# Fitting a Minibinder to an Alpha/Beta Hydrolase Fold Protein

The target is an alpha/beta hydrolase fold protein, and the sequence used here may be just one domain of it.

Target sequence: MDLHYEIQGKGDPVVLLHSGGVDSRDWQFIAPQLAQTHQVITYDQRGTGKSSPRLEPVNHVEDFRRLLDSLEIDKAVLVGHSIGGQIATDFTLDNPERVTKLVLVAPGLTGFQFSPEFDRYVQAIWAAVPDVEKMLDVTLNSPVYAVHAIVNSPQRDRFYQIKHHNVLRAFEWKNFDQVWRQPPAIERLNELKSKTLFIIGTQDSEDCFRIAKFFKQVPDIRFAQIEGADHIPTLTHPQEVYHLITQFLSESQY

The site combines helices and loops. Its helical part presents the target's I125, W126, M135 and F171. One loop contributes V129 and P130, and another runs from W173 to Q178. The binder is a 66-residue minibinder with two helices and a C-terminal tail.

Starting design: GLTPEEEAEKKRKFDEMMELVRQYLKSRREGYTDDDPKVKELIKQIKALVEELMEFQKKNYPGQLV

Predicted structure:
Amino acid sequence: MDLHYEIQGKGDPVVLLHSGGVDSRDWQFIAPQLAQTHQVITYDQRGTGKSSPRLEPVNHVEDFRRLLDSLEIDKAVLVGHSIGGQIATDFTLDNPERVTKLVLVAPGLTGFQFSPEFDRYVQAIWAAVPDVEKMLDVTLNSPVYAVHAIVNSPQRDRFYQIKHHNVLRAFEWKNFDQVWRQPPAIERLNELKSKTLFIIGTQDSEDCFRIAKFFKQVPDIRFAQIEGADHIPTLTHPQEVYHLITQFLSESQY
Amino acid sequence: GLTPEEEAEKKRKFDEMMELVRQYLKSRREGYTDDDPKVKELIKQIKALVEELMEFQKKNYPGQLV
Repeated sequence: MDLHYEIQGKGDPVVLLHSGGVDSRDWQFIAPQLAQTHQVITYDQRGTGKSSPRLEPVNHVEDFRRLLDSLEIDKAVLVGHSIGGQIATDFTLDNPERVTKLVLVAPGLTGFQFSPEFDRYVQAIWAAVPDVEKMLDVTLNSPVYAVHAIVNSPQRDRFYQIKHHNVLRAFEWKNFDQVWRQPPAIERLNELKSKTLFIIGTQDSEDCFRIAKFFKQVPDIRFAQIEGADHIPTLTHPQEVYHLITQFLSESQY
Repeated sequence: GLTPEEEAEKKRKFDEMMELVRQYLKSRREGYTDDDPKVKELIKQIKALVEELMEFQKKNYPGQLV
């Protein structure tokens, strides 16, 4: 297995899937607490953190399936943040028998069409290449990538360092293409069988709230909001995220 | 959408840009700064390719950089 992972604690398995442009440090305030009652698995997605670089088009869902198989984990709770939520959603659609419960924190959605404003933001980042500090300034000052709460928090420098590391990692990649599910999950959300918790910060982006509206099609879904949180509640509101997760996990079938 | 020929040209220019970015990073690891004339030339070439690439419709923007 060429992906870096860590396992903490004992009990029923919970896998934490990090946000885009960061790594497993996304979960640094939550994983140890969950590990008091569960076996918690964190990993760095391909090309991030300490994992192998992208040498060919990345298939994040297949990478995740291989990770679970290599660890001999037949069934787990999945907790996915942003792109990690996109991975977890697609995986659950294709492997419902492998998922105990699904928790989504401001998730992406395969097939979702981002706003023109978000597209311009991404273009502005690419326009700053190769100046890593300028690329990060674009991100931290973005009106559409909702990070104002983290920028104004004690976690600003931590977030900056994680992003800085992963921008440098991305420059090592030989291929930036991604392979995602067909048909896309946006067309199949009514087929998502797992009990699902959807968590979103009240200050998150318009695109994230548009995604939340699509998730209303999921048959067994519950929504929760974190007041004052933006796109990175895992770092700015870790206790609120932790409590929502543990409350949801403690609600057995009856 | 882009024709097959336009997709191939976009891919070729993207690969060329990323190779120059890797050369830039190598120079920085060797202690050169952005004020060095060879590094300035790399930045100039990278920026030119970025401008050409932005004229193509990009698909699958790498959101993971954000």

All structures and outcomes here are computed predictions, and none comes from an experiment. Each trial makes substitutions in the binder and is compared with the baseline, the best design up to that point.

## The tail and nearby helix positions

Problem: What does P62I + V66A do to the binder's tail?

Solution: The pair is predicted to be neutral. P62 only grazes the target's F176 and Q178, while V66 rests on I125 and makes a backbone hydrogen bond to Y145. Neither replacement keeps a steady contact, although the binder's R22 gains a hydrogen bond to the backbone of the target's F171. The starting design remains the baseline.

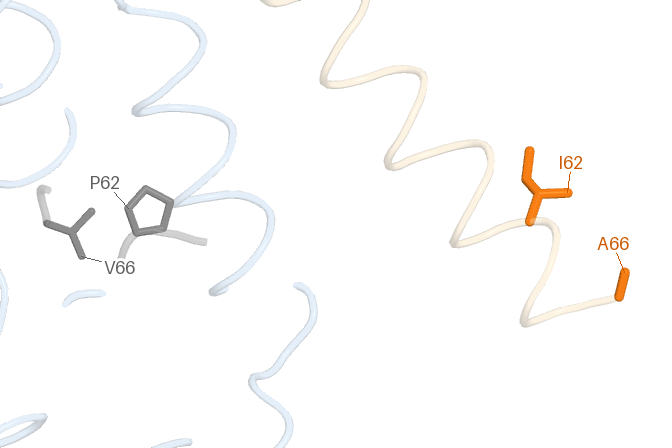
P62I + V66A with the old binder overlaid on the new pose, old side chains gray and new ones orange; target residues, blue in these close-ups, are too distant to appear here. These views use one predicted model apiece and draw its polar contacts as dashes; the discussion ignores those that don't recur across predictions.

Problem: How does V50I, in helix 2, fare?

Solution: The score is essentially unchanged. V50 hardly reaches the target's W126, whereas isoleucine, one carbon larger, packs against both W126 and V129. The pose also shifts, and the added contact brings no net gain, so valine stays.

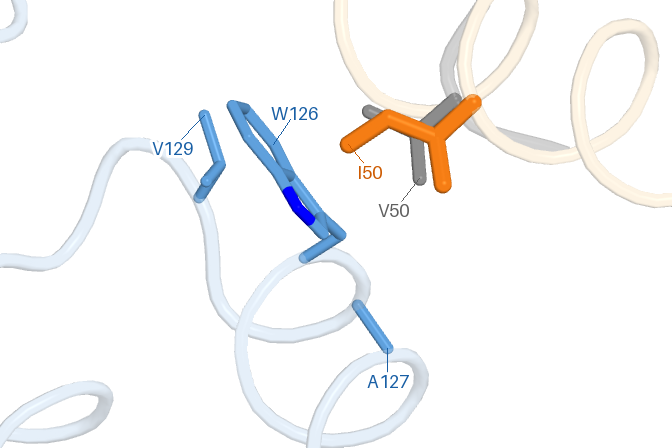
V50I beside the target's W126, A127 and V129.

Problem: What follows from L25M + V66D?

Solution: Predicted binding holds level, and the baseline stands. In helix 1, flexible M25 keeps leucine's contact with the target's F171 and adds L168. D66 gives up valine's contacts, again suggesting that the end of the tail contributes little.

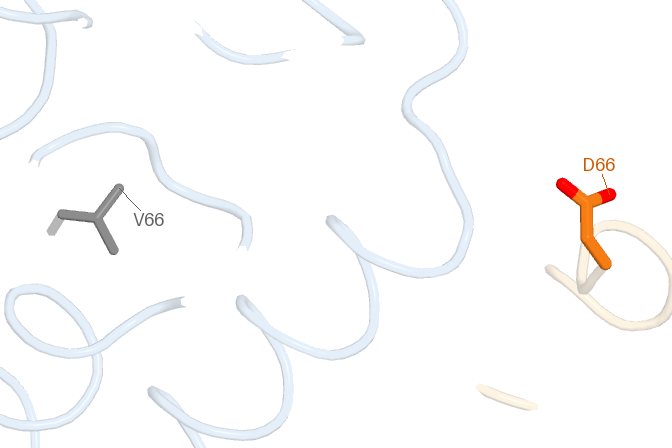
V66D with the old binder overlaid on the new pose and no target residue near enough to draw.

Problem: What happens with L65K + V66E?

Solution: These substitutions are predicted to be neutral and are not kept. K65 loses leucine's packing on the target's W126, E66 merely brushes V122, and the pose moves. Charged side chains are poor partners for an aromatic surface, but a flexible tail may simply settle elsewhere.

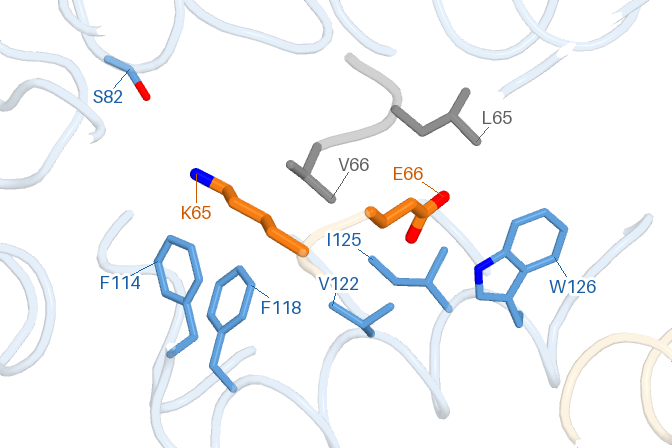
L65K + V66E, with the old binder overlaid on the new pose, near the target's F118, V122, I125 and W126.

## Around the target's V129 and P130

Problem: What is the effect of V21Y + Y61T?

Solution: The design is far inferior by the score and is dropped. In the baseline, V21 of helix 1 sits against the target's P130 and F171, while Y61 in the tail skims V122. The variant has no reliable pose, so its contacts cannot be read. Tyrosine may be too large for valine's space, but Y61T could also be responsible.

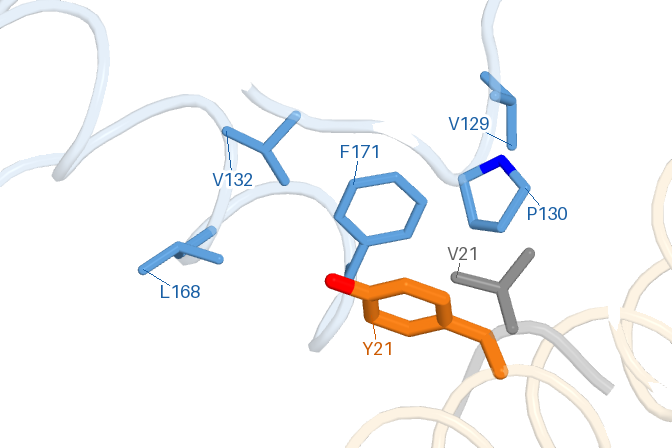
V21Y among the target's V129, P130, V132, L168 and F171.

Problem: How does the interface respond to I46F + Q64T?

Solution: The modelled interface deteriorates sharply, and the baseline is retained. I46 of helix 2 packs against the target's V129 and P130, and Q64 in the tail hydrogen-bonds to Q178. The variant cannot be placed with confidence. A rigid ring might crowd the loop, or threonine might be too short to reach Q178; this trial cannot separate the two.

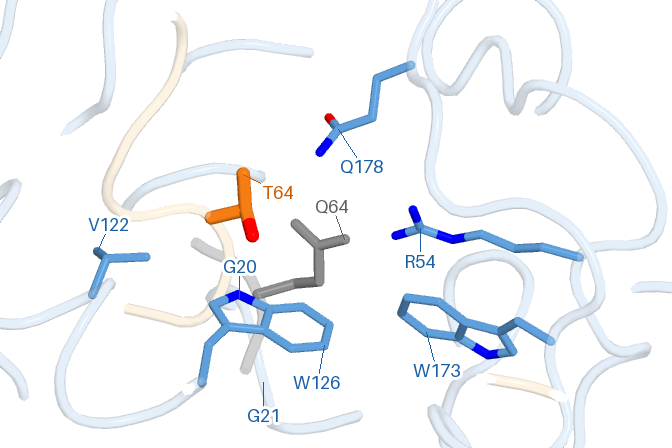
Q64T, with the variant overlaid on the earlier pose, near the target's R54, W173 and Q178.

Problem: Where does I46K + K47R lead?

Solution: The pair is predicted to weaken binding greatly and is discarded. Before the change, I46 covers the target's V129 and P130, and K47 hydrogen-bonds to the backbone of A127 and V129. Afterwards, no dependable pose emerges. Placing lysine's charge against a nonpolar patch is a plausible cause, though both positions change.

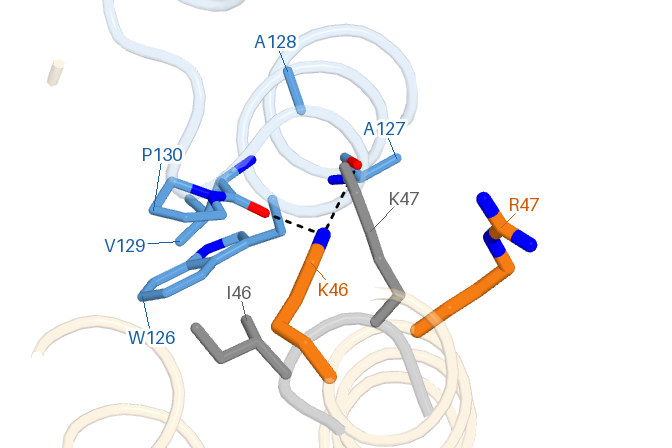
I46K + K47R beside the target's W126, A127, A128, V129 and P130.

Problem: And what about K47R + L65F?

Solution: The score stays about the same, as does the baseline. R47 loses lysine's hydrogen bonds. F65 extends beyond leucine's partner, the target's W126, to I125, M135, A170 and F171, and the binder's Q64 gains packing on F176. These gains may offset the loss. Since arginine is tolerated here, I46K becomes the likelier cause of the previous result.

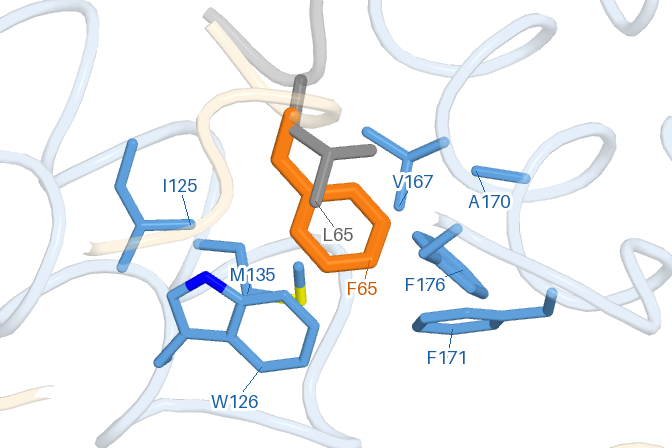
L65F among the target's I125, W126, M135, A170, F171 and F176.

## The rim of the interface

Problem: What comes of R28K + K58V?

Solution: This design is superior by the score and becomes the baseline. Position 28 has no steady target contact before or after. At the end of helix 2, V58 lightly touches the target's Q123, where lysine had no lasting partner. Elsewhere, the binder's Y61 packs against W126, and R22 hydrogen-bonds to the F171 backbone. The binder may be seated better, but the substituted residues' own contacts explain little.

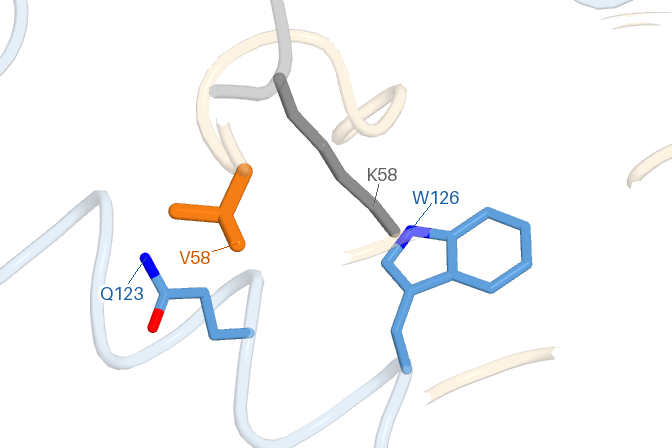
K58V near the target's Q123 and W126.

Problem: What does K11D + G63P change?

Solution: The pair is predicted to be neutral and is left behind. K11 in helix 1 brushes the target's K174 and N175, while D11 has no steady partner. G63 barely reaches V122, whereas P63 packs against I83. The binder's V66 also loses its current contacts with the target's Y121 and K163, so the tail seems to trade one resting place for another.

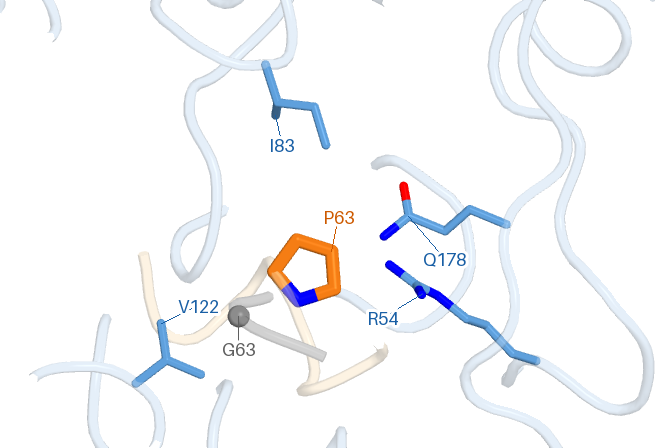
G63P near the target's R54, I83, V122 and Q178.

## The helical face, from W126 to F176

Problem: How does helix 1 take D15Y + V21T?

Solution: The modelled interface improves greatly, and both substitutions enter the baseline. D15 only grazes the target's K174. Y15 lies along K174, N175 and F176 and hydrogen-bonds to the F176 backbone, a good use of a broad ring with a polar tip. T21, similar to valine in size, keeps the contacts with P130 and F171 and adds V129.

The binder's K11 also gains a salt bridge to the target's D177, while M17 packs against V129 and M18 against W126. Y15 shows the larger change in contacts, but neither substitution is tested alone.

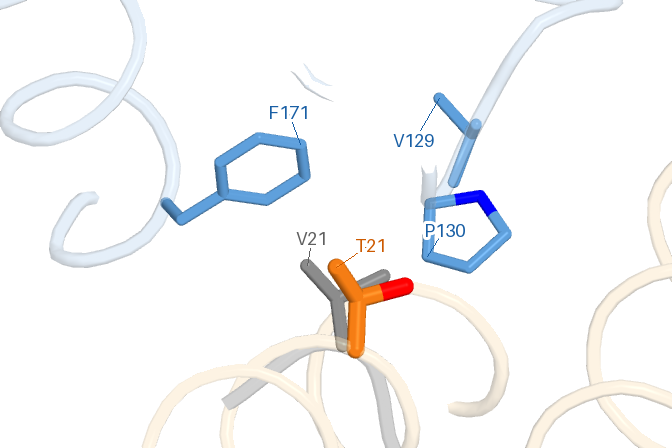
V21T beside the target's V129, P130 and F171.

Problem: What is the result of K47W?

Solution: It is predicted to be deleterious, so lysine stays. K47 donates hydrogen bonds to the target's backbone at A127 and V129, while tryptophan only skims V129 and P130. A slender side chain ending in an amine probably suits exposed carbonyls better than a bulky ring does. R47 also lost these bonds without a net penalty, so either tryptophan's bulk adds to the cost or L65F compensated in that trial.

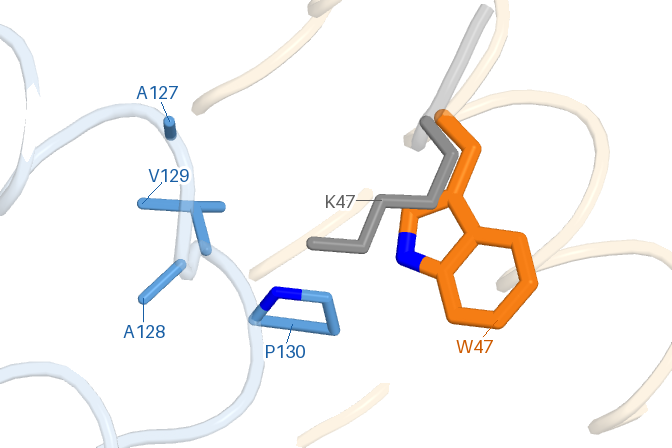
K47W beside the target's A127, A128, V129 and P130.

Problem: What does Q57L do in helix 2?

Solution: It is predicted to strengthen binding and is carried forward. Q57 has no steady target contact, whereas L57 packs against W126, giving that large ring a nonpolar partner. The binder's V58 now rests on the target's D119 and Q123, and R22 on E172. Some packing is lost, between Y15 and F176, M17 and V129, and M18 and W126. The gain belongs to this single substitution, probably through its cover of W126.

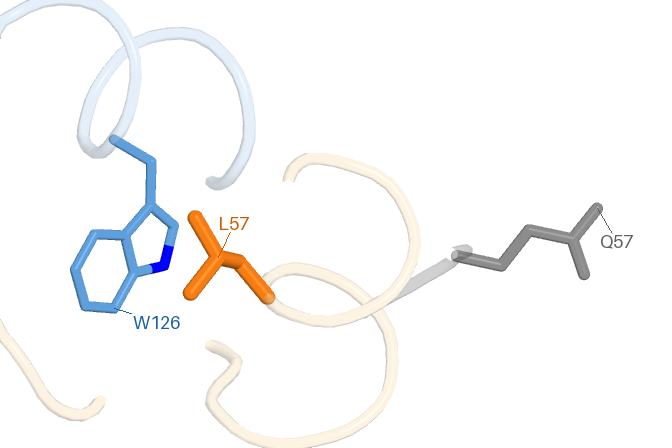
Q57L beside the target's W126, with the old binder overlaid on the new pose.

Problem: How does Y24W + L57Q compare?

Solution: It is inferior by the score, and the baseline holds. In helix 1, W24 keeps tyrosine's contact with the target's P130 and adds F171, but Q57 gives up W126. The binder's Y15, M18 and T21 gain some packing, while T21 loses P130, L25 loses L168, and R22 loses its bond to the F171 backbone. Undoing Q57L could explain the decline by itself, so tryptophan is not shown to be harmful.

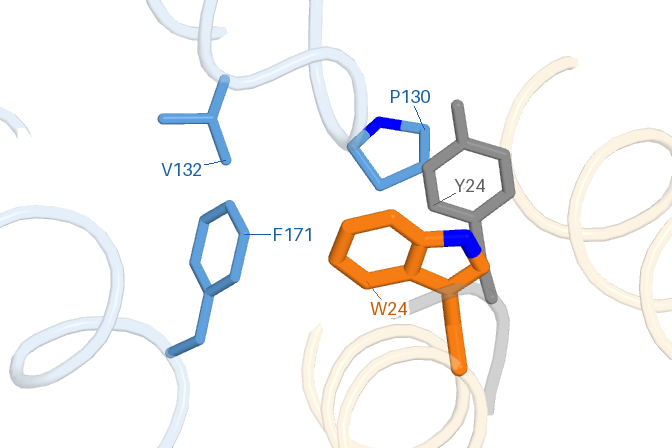
Y24W near the target's P130, V132 and F171.

Problem: What about V50I + L65I?

Solution: Predicted binding is little changed, and neither substitution is kept. I50 again turns light touches into packing on the target's W126 and V129. L65 by now contacts W126, M135, F171 and F176; I65 keeps the first three and exchanges F176 for A170. Similar nonpolar side chains appear to serve about equally here.

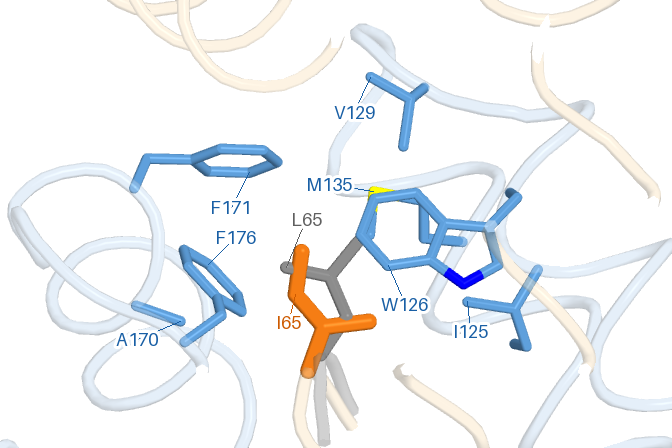
L65I among the target's W126, M135, A170, F171 and F176.

Problem: What is the outcome of Y15S + L57Q?

Solution: The pair is predicted to be strongly deleterious and is rejected. S15 loses tyrosine's packing on the target's K174 and N175 and its hydrogen bond to F176, while Q57 loses W126. The binder's R22, M54 and V58 shed contacts too. The decline is larger than reversing Q57L alone would give, which suggests that Y15 matters and that serine is too short to replace it.

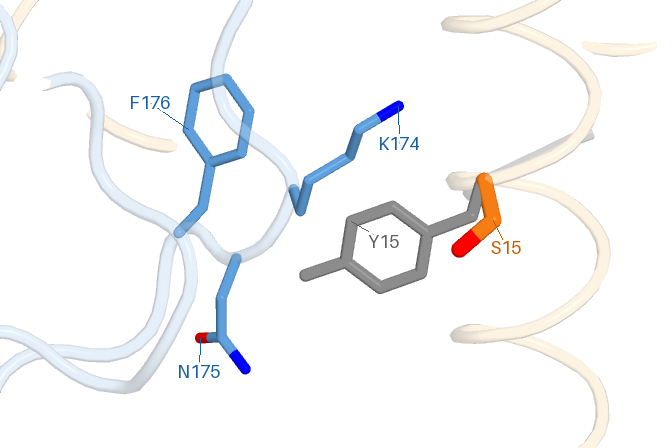
Y15S beside the target's K174, N175 and F176.

## The whole interface

The best design carries D15Y + V21T + R28K + Q57L + K58V. It is far superior to the start by the score, and its interface is predicted with confidence.

Final design: GLTPEEEAEKKRKFYEMMELTRQYLKSKREGYTDDDPKVKELIKQIKALVEELMEFLVKNYPGQLV

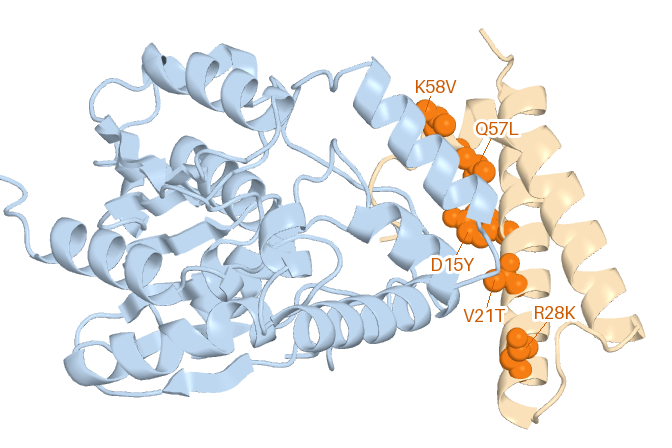
The final complex, with the target pale blue, the binder pale orange and the side chains that differ from the start as orange spheres.

The predictions favor nonpolar cover for the target's W126, supplied by the binder's F14, M17, M54, L57 and L65, with leucine at 57 the best isolated evidence. The target's P130 and F171 are covered by M18, T21, Y24, L25 and I46. Here the models favor a compact side chain at binder position 21 and an aliphatic one at 46.

The favored polar contacts are largely with the target's backbone: the binder's Y15 to F176, R22 to F171, and K47 to A127 and V129. The binder's K11 and Q64 add links to the target's D177 and Q178.

The predictions argue against tryptophan at binder position 47 and glutamine at 57 and, less certainly because they come in pairs, against serine at 15, tyrosine at 21, and phenylalanine or lysine at 46. Positions 50, 65 and 66 tolerate change, but extra contacts there bring no clear predicted gain.